Scientist: The target is the sporulation protein YabP from Eubacteriales: MPQDKLNQMISHHLILQNREKLSVSGVEDVENFDDREIVIVTSHGKLTVTGSGLHMGRLSLDEGELAIEGIVDTLEYSADHDRRGFLSRLFG

The starting binder, a helical miniprotein, is: GPTHEEIIQEMVDLVNETAAAIKNGEVTEERYERSAGRARELIELMKNDKAKVVPLLSAGREKLLAVMAERLA

Structure prediction before any mutation:
Amino acid sequence: MPQDKLNQMISHHLILQNREKLSVSGVEDVENFDDREIVIVTSHGKLTVTGSGLHMGRLSLDEGELAIEGIVDTLEYSADHDRRGFLSRLFG
Amino acid sequence: GPTHEEIIQEMVDLVNETAAAIKNGEVTEERYERSAGRARELIELMKNDKAKVVPLLSAGREKLLAVMAERLA
């Protein structure tokens, strides 16, 4: 059934298990990789994951789903998408 | 040749390894050239296969490679 693939193209969800595994759908890119912070570009905004021992696990192409493993402390969506970076390039 | 899943997982492994090297202060010219070269090879494999390409972690990969290049300068 193609409906699950269509939902992946327009939907986004998080599943956090025991604060040790985070499954993120709707992933378009990952902008920062660090054991304390991973920044993910999703279909519904930029998500910053903070914690300890963080790393990427499996990325599923069929679902656009990324597993993050480690201890998760915070999950934060950015309200200011790239505005700071744009202004920095202009004023420098 | 490798499957799409194998290419993607190797790119994930490459990014994880690169981030760890930066964190641990293990940046060398040899590691930079190997990481950047392998990333280019993986991208070419996806292009030659004509598969639709989910982003291969492009923004984060390029940032990590730029950090390595900066520390080597």

Which site are we looking at?

Colleague: Two largely strand segments of the target, Asp29 to Asp35 and His55 to Asp62, which mix acidic and hydrophobic side chains. The starting binder has no reliable placement on the target. Every structure and binding effect here is a model's best guess, not a measurement.

Scientist: If the binder carried I22V, K52S and P55R, would binding suffer?

Colleague: Yes, it is predicted to. These shorten a helix 1 side chain and move a positive charge along helix 3, but the mutant finds no dependable pose either.

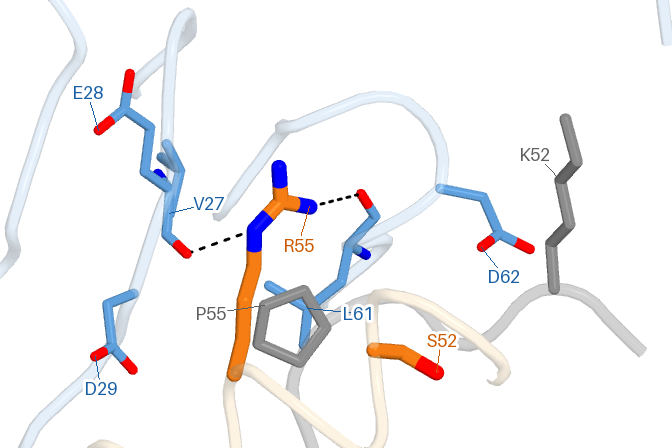
P55R and K52S near target Val27, Asp29 and Leu61, with old side chains gray, new ones orange and target residues blue. Dashes in these pictures mark polar contacts in a single prediction; the text counts only contacts that most of the models share.

Scientist: Verdict on A19F with K63T?

Colleague: Detrimental, in the model. Helix 1 gains an aromatic ring and helix 3 loses a charge, with no settled interface to explain the drop.

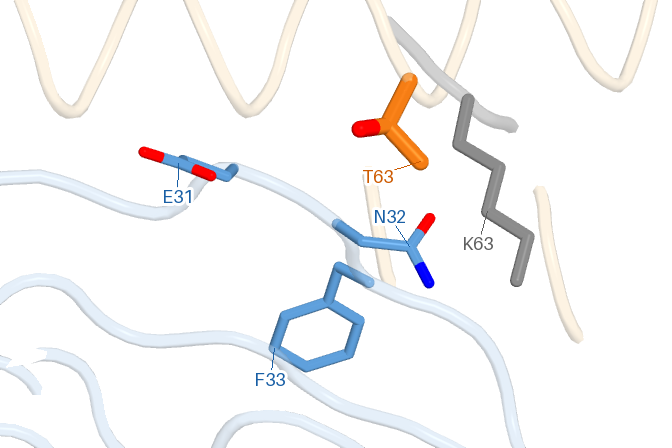
K63T beside target Glu31, Asn32 and Phe33, with the old binder overlaid.

Scientist: Assess whether V12I and S58A damage binding.

Colleague: They do, by prediction. Both make the binder a little more hydrophobic, yet its placement stays uncertain.

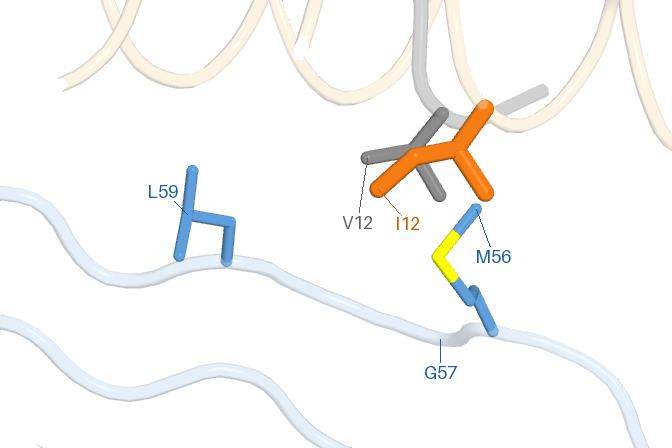
V12I beside target Met56, Gly57 and Leu59.

Scientist: Do V15Q, N16K and G60A reduce affinity?

Colleague: Yes, computed affinity falls. Helix 1 becomes more polar and helix 3 gains a methyl group, without a clear pose emerging.

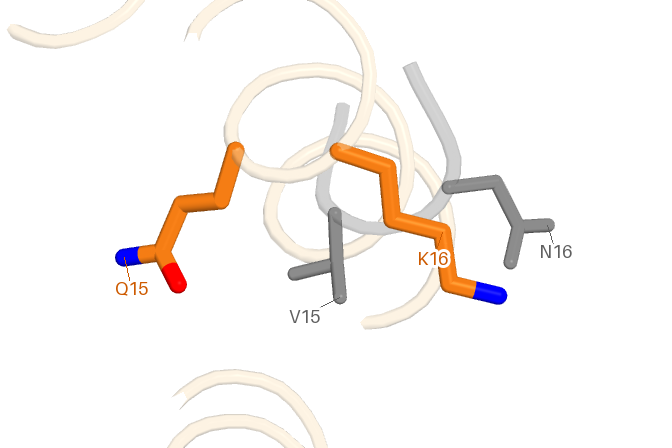
V15Q and N16K, with the old binder overlaid and no target residue close enough to draw.

Scientist: Is binding impaired by E5L, P55V and L64V?

Colleague: Yes, in the prediction. Replacing proline often steadies a helix, but this mutant still has no definite docking position.

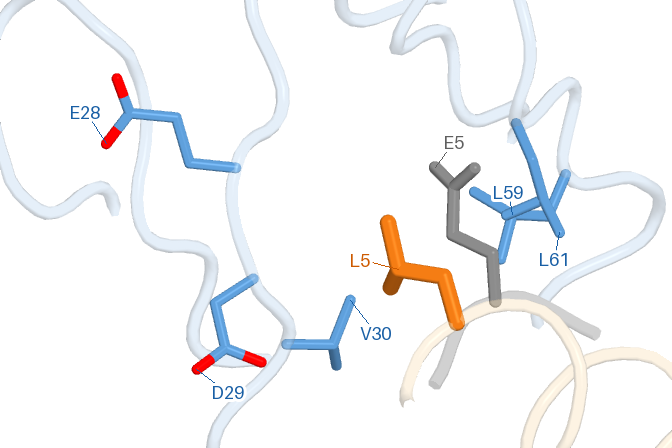
E5L near target Asp29, Val30 and Leu61, with the old binder overlaid.

Scientist: Which direction does binding move with Q9F, A19V and K63Y?

Colleague: Downward, the model says. Two new aromatic rings and a valine produce no trustworthy interface.

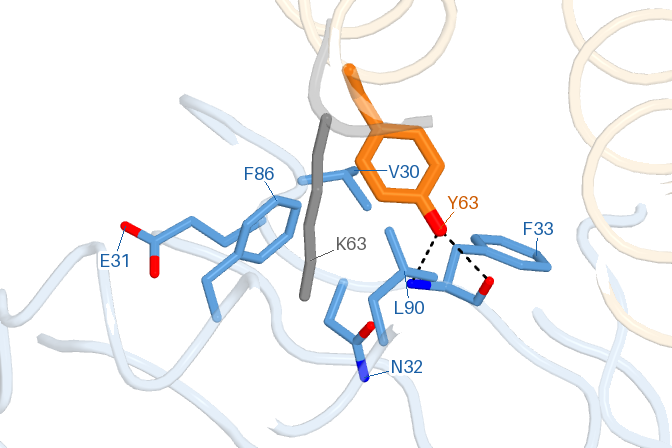
K63Y near target Glu31, Asn32 and Phe33, with the old binder overlaid.

Scientist: With K23I and L57E, would binding suffer?

Colleague: It is expected to. The binder loses a positive charge and gains a negative one, possibly unhelpful near acidic residues, though there is no firm pose to support that.

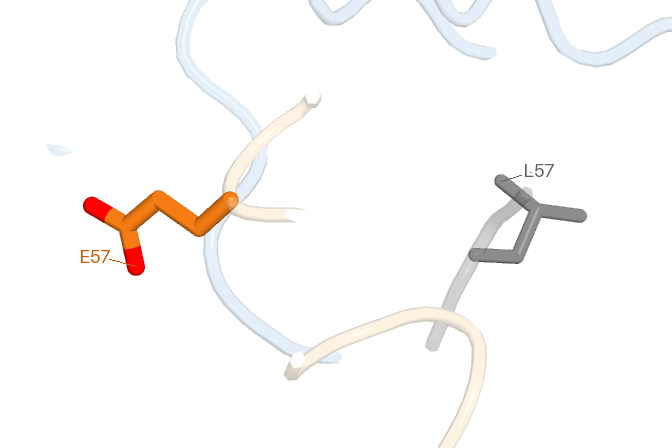
L57E, with the old binder overlaid and no target residue close enough to draw.

Scientist: Your verdict on V12Y, P55E and A59L?

Colleague: Predicted to be detrimental. Added bulk and another acid leave the placement unresolved, so the starting design remains the running best.

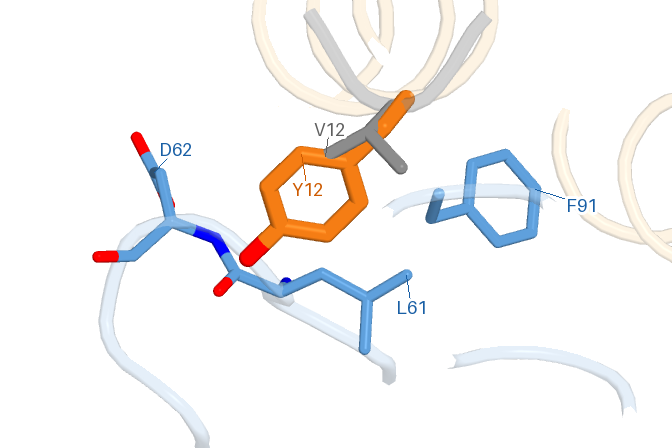
V12Y near target Leu61, Asp62 and Phe91, with the old binder overlaid.

Scientist: Assess whether H4R, A59R and G60I damage binding.

Colleague: They don't; predicted binding improves greatly, and a defined pose appears. Binder Arg4 lies against target Leu61, binder Arg59 forms a salt bridge with target Asp29, and binder Ile60 rests on target Val30 and Phe33. Charge pairing beside a hydrophobic contact plausibly anchors helix 3, and replacing glycine may stiffen it. The credit is shared, and all three carry forward in the new running best.

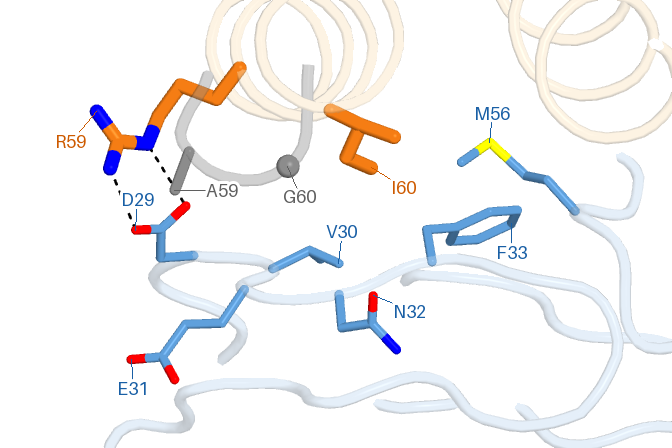
G60I and A59R beside target Asp29, Val30 and Phe33.

Scientist: Do R40E, R59P and L64Y reduce affinity?

Colleague: Yes, modelled affinity drops sharply. Binder position 59 trades its bridge to target Asp29 for proline contacts with Val30 and Glu31. Binder position 64 stops grazing target Phe33, while position 40 has no lasting contact either way. The pose shifts, and new bridges to target Asp34 and Asp62 don't compensate. Proline may both cost a key charge and distort helix 3.

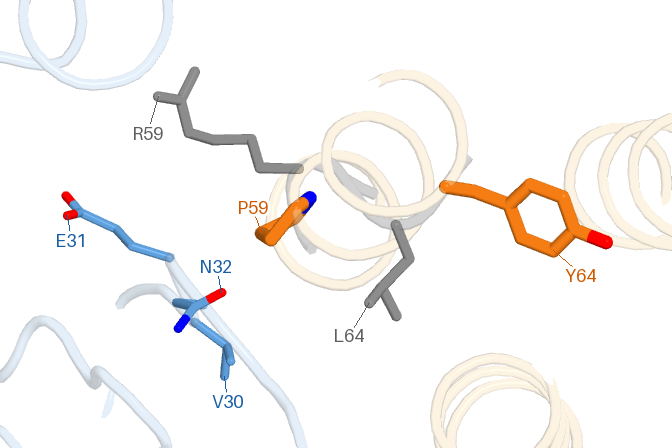
R59P and L64Y near target Val30, Glu31 and Asn32, with the old binder overlaid.

Scientist: Is binding impaired by R4I, K23R and L56Q?

Colleague: Severely, in the prediction, and the pose becomes unreliable. In the running best, binder Arg4 touches target Leu61, binder Lys23 pairs with target Asp35, and binder Leu56 covers target Val27 and Asp29. Arginine keeps the charge at 23, so I would suspect the lost charge at 4 or the polar glutamine at 56.

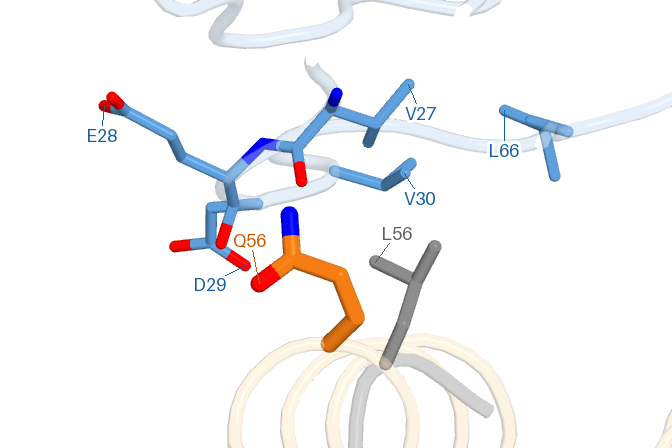
L56Q near target Val27, Asp29 and Val30, with the mutant laid onto the earlier pose.

Scientist: Which way does binding move with R4K and V53A?

Colleague: Steeply downward, as computed. Binder position 4 leaves target Leu61 to bridge with Asp62, and position 53 moves from target Leu59 and Gly64 to Leu61. Binder Val15 gains target Met56, but binder Glu5 and Val12 lose target Leu61 and Leu59, respectively. The smaller alanine may loosen the hydrophobic packing.

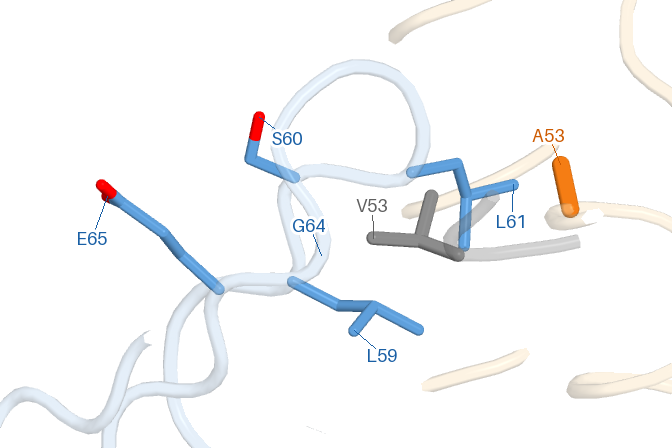
V53A beside target Leu59, Leu61 and Gly64.

Scientist: If E5Y and V12L were made, would binding suffer?

Colleague: Yes, heavily, by prediction. Binder position 5 exchanges target Leu61 for Ser60 and a hydrogen bond to Arg58. Binder Leu12 keeps valine's contacts with target Met56 and Leu59 and adds Arg58. But the pose shifts: despite new polar contacts, binder Val15 leaves target Phe33 and binder Asn16 leaves target Met56. The extra bulk may push helix 1 out of register.

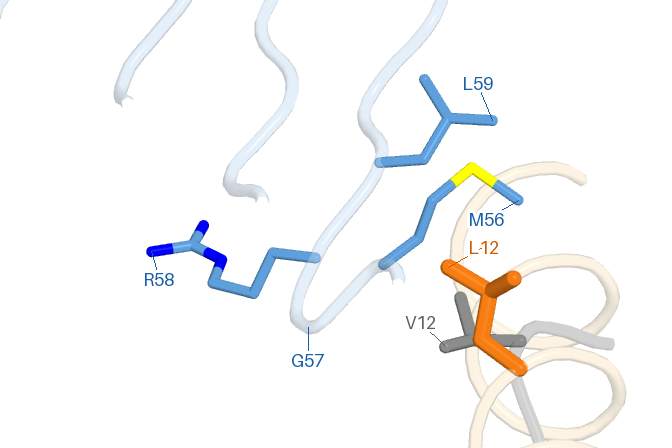
V12L beside target Met56, Arg58 and Leu59.

Scientist: Verdict on I60V and K63L?

Colleague: Strongly detrimental in the model, which no longer places the binder reliably. Binder Ile60 otherwise meets target Val30 and Phe33, and binder Lys63 meets target Val30 and Glu31. Shortening one and removing the other's charge near an acid could each contribute.

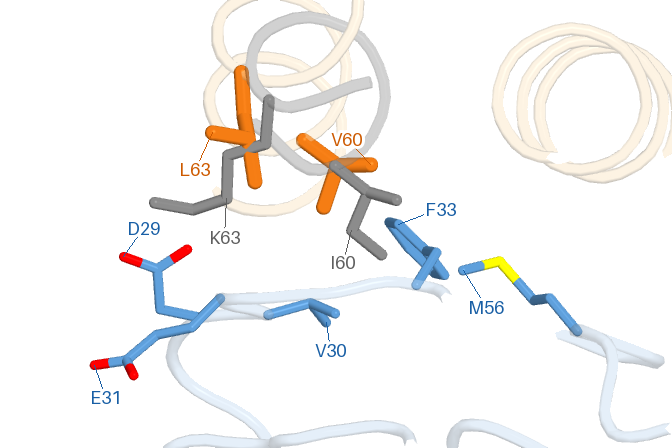
K63L and I60V near target Val30, Glu31 and Phe33.

Scientist: Assess whether I7L and S35V damage binding.

Colleague: They don't; predicted binding improves greatly, and both join the running best. Neither position holds a steady target contact before or after, so the effect seems indirect, perhaps through the binder's own packing. The pose shifts: binder Arg4 bridges to target Asp62, binder Val15 reaches target Met56, and binder Thr18 reaches target Phe33. Binder Arg4 and Glu5 release target Leu61, and binder Val53 releases target Leu59.

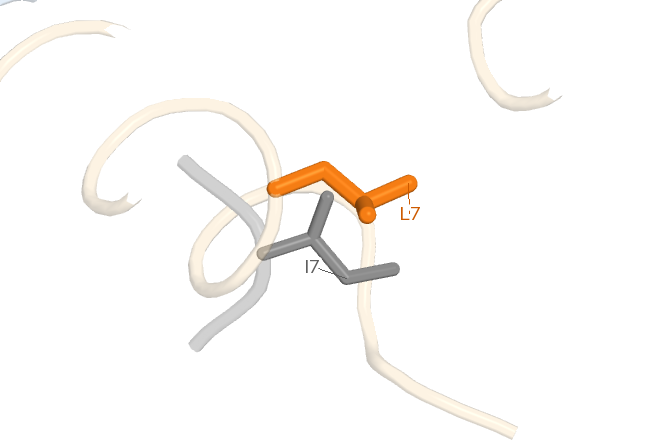
I7L, with no target residue close enough to draw.

Scientist: Do M11F, M46F and K63Y reduce affinity?

Colleague: Yes, expected affinity falls a long way. Binder position 11 loses its faint touch on target Leu59, while Phe46 sits more firmly on target Leu61 than methionine does. Binder Tyr63 keeps lysine's contacts with target Asn32 and Phe33, adding Glu31 and a backbone hydrogen bond. Yet the pose moves, binder Thr18 and Asp49 lose target Phe33 and Leu61, respectively, and binder Lys23 approaches the like-charged target Arg36. Local gains may come at the expense of overall fit.

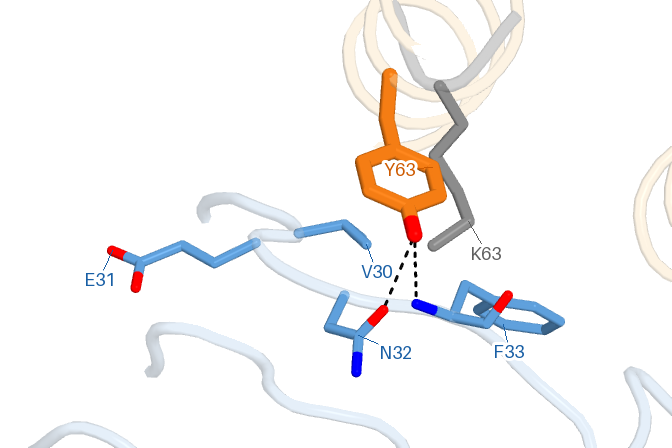
K63Y beside target Glu31, Asn32 and Phe33, with the old binder overlaid.

Scientist: Is binding impaired by I8Y, V53I and I60E?

Colleague: Yes, the predicted loss is large, and no dependable pose survives. In the running best, binder Ile8 contacts target Leu59 and Leu61, binder Val53 meets target Leu61, and binder Ile60 brushes target Phe33. Larger side chains may crowd the leucines, and glutamate seems ill-suited to an aromatic patch flanked by acids.

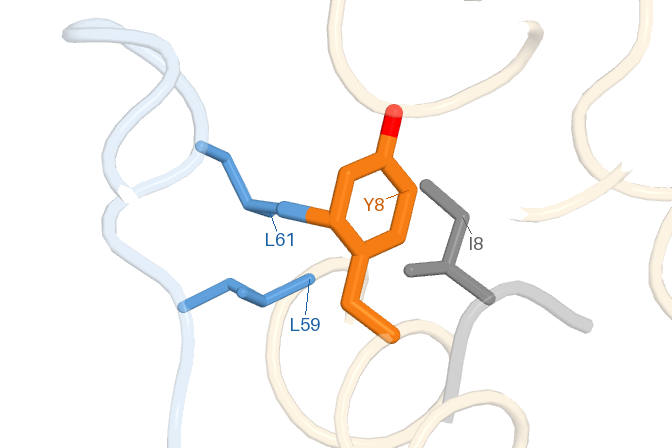
I8Y beside target Leu59 and Leu61.

Scientist: Where does that leave the design?

Colleague: The best carries H4R, I7L, S35V, A59R and G60I, with a confidently modelled interface and far better predicted binding than the start: GPTREELIQEMVDLVNETAAAIKNGEVTEERYERVAGRARELIELMKNDKAKVVPLLSRIREKLLAVMAERLA

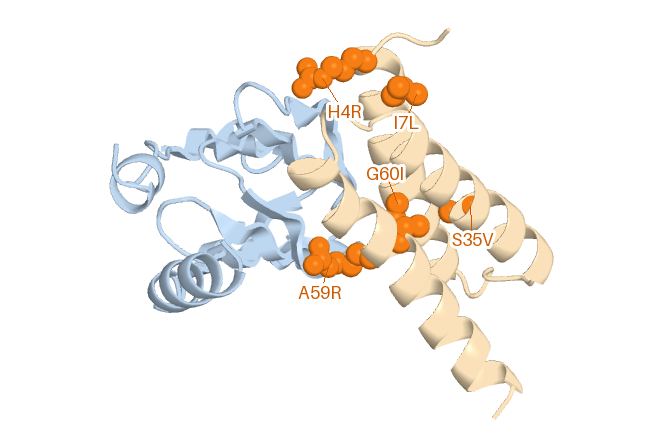
The final complex, with the target pale blue, the binder pale orange and side chains that differ from the start as orange spheres.

Scientist: What does this target want from a binder?

Colleague: The predictions favor a hydrophobic center edged with positive charge. Binder Ile8, Val12 and Val53 cover the target's Leu59 and Leu61, while binder Val15, Thr18, Ala19 and Leu56 surround target Phe33. Small to medium, mostly aliphatic side chains suit these spots. Around them, binder Arg4, Lys23 and Arg59 pair with target Asp62, Asp35 and Asp29, respectively. Binder Asn16, Lys52 and Arg59 hydrogen-bond to the target's backbone, and binder Lys63 to target Asn32.

They also favor keeping the binder's Ile60, Leu7 and Val35, despite little or no direct contact. They disfavor extra bulk at 8 and 12, proline at 59, a polar residue at 56, an acid at 60 and losing the charge at 4 or 63. Since every mutant combines mutations, each single-position preference remains an inference.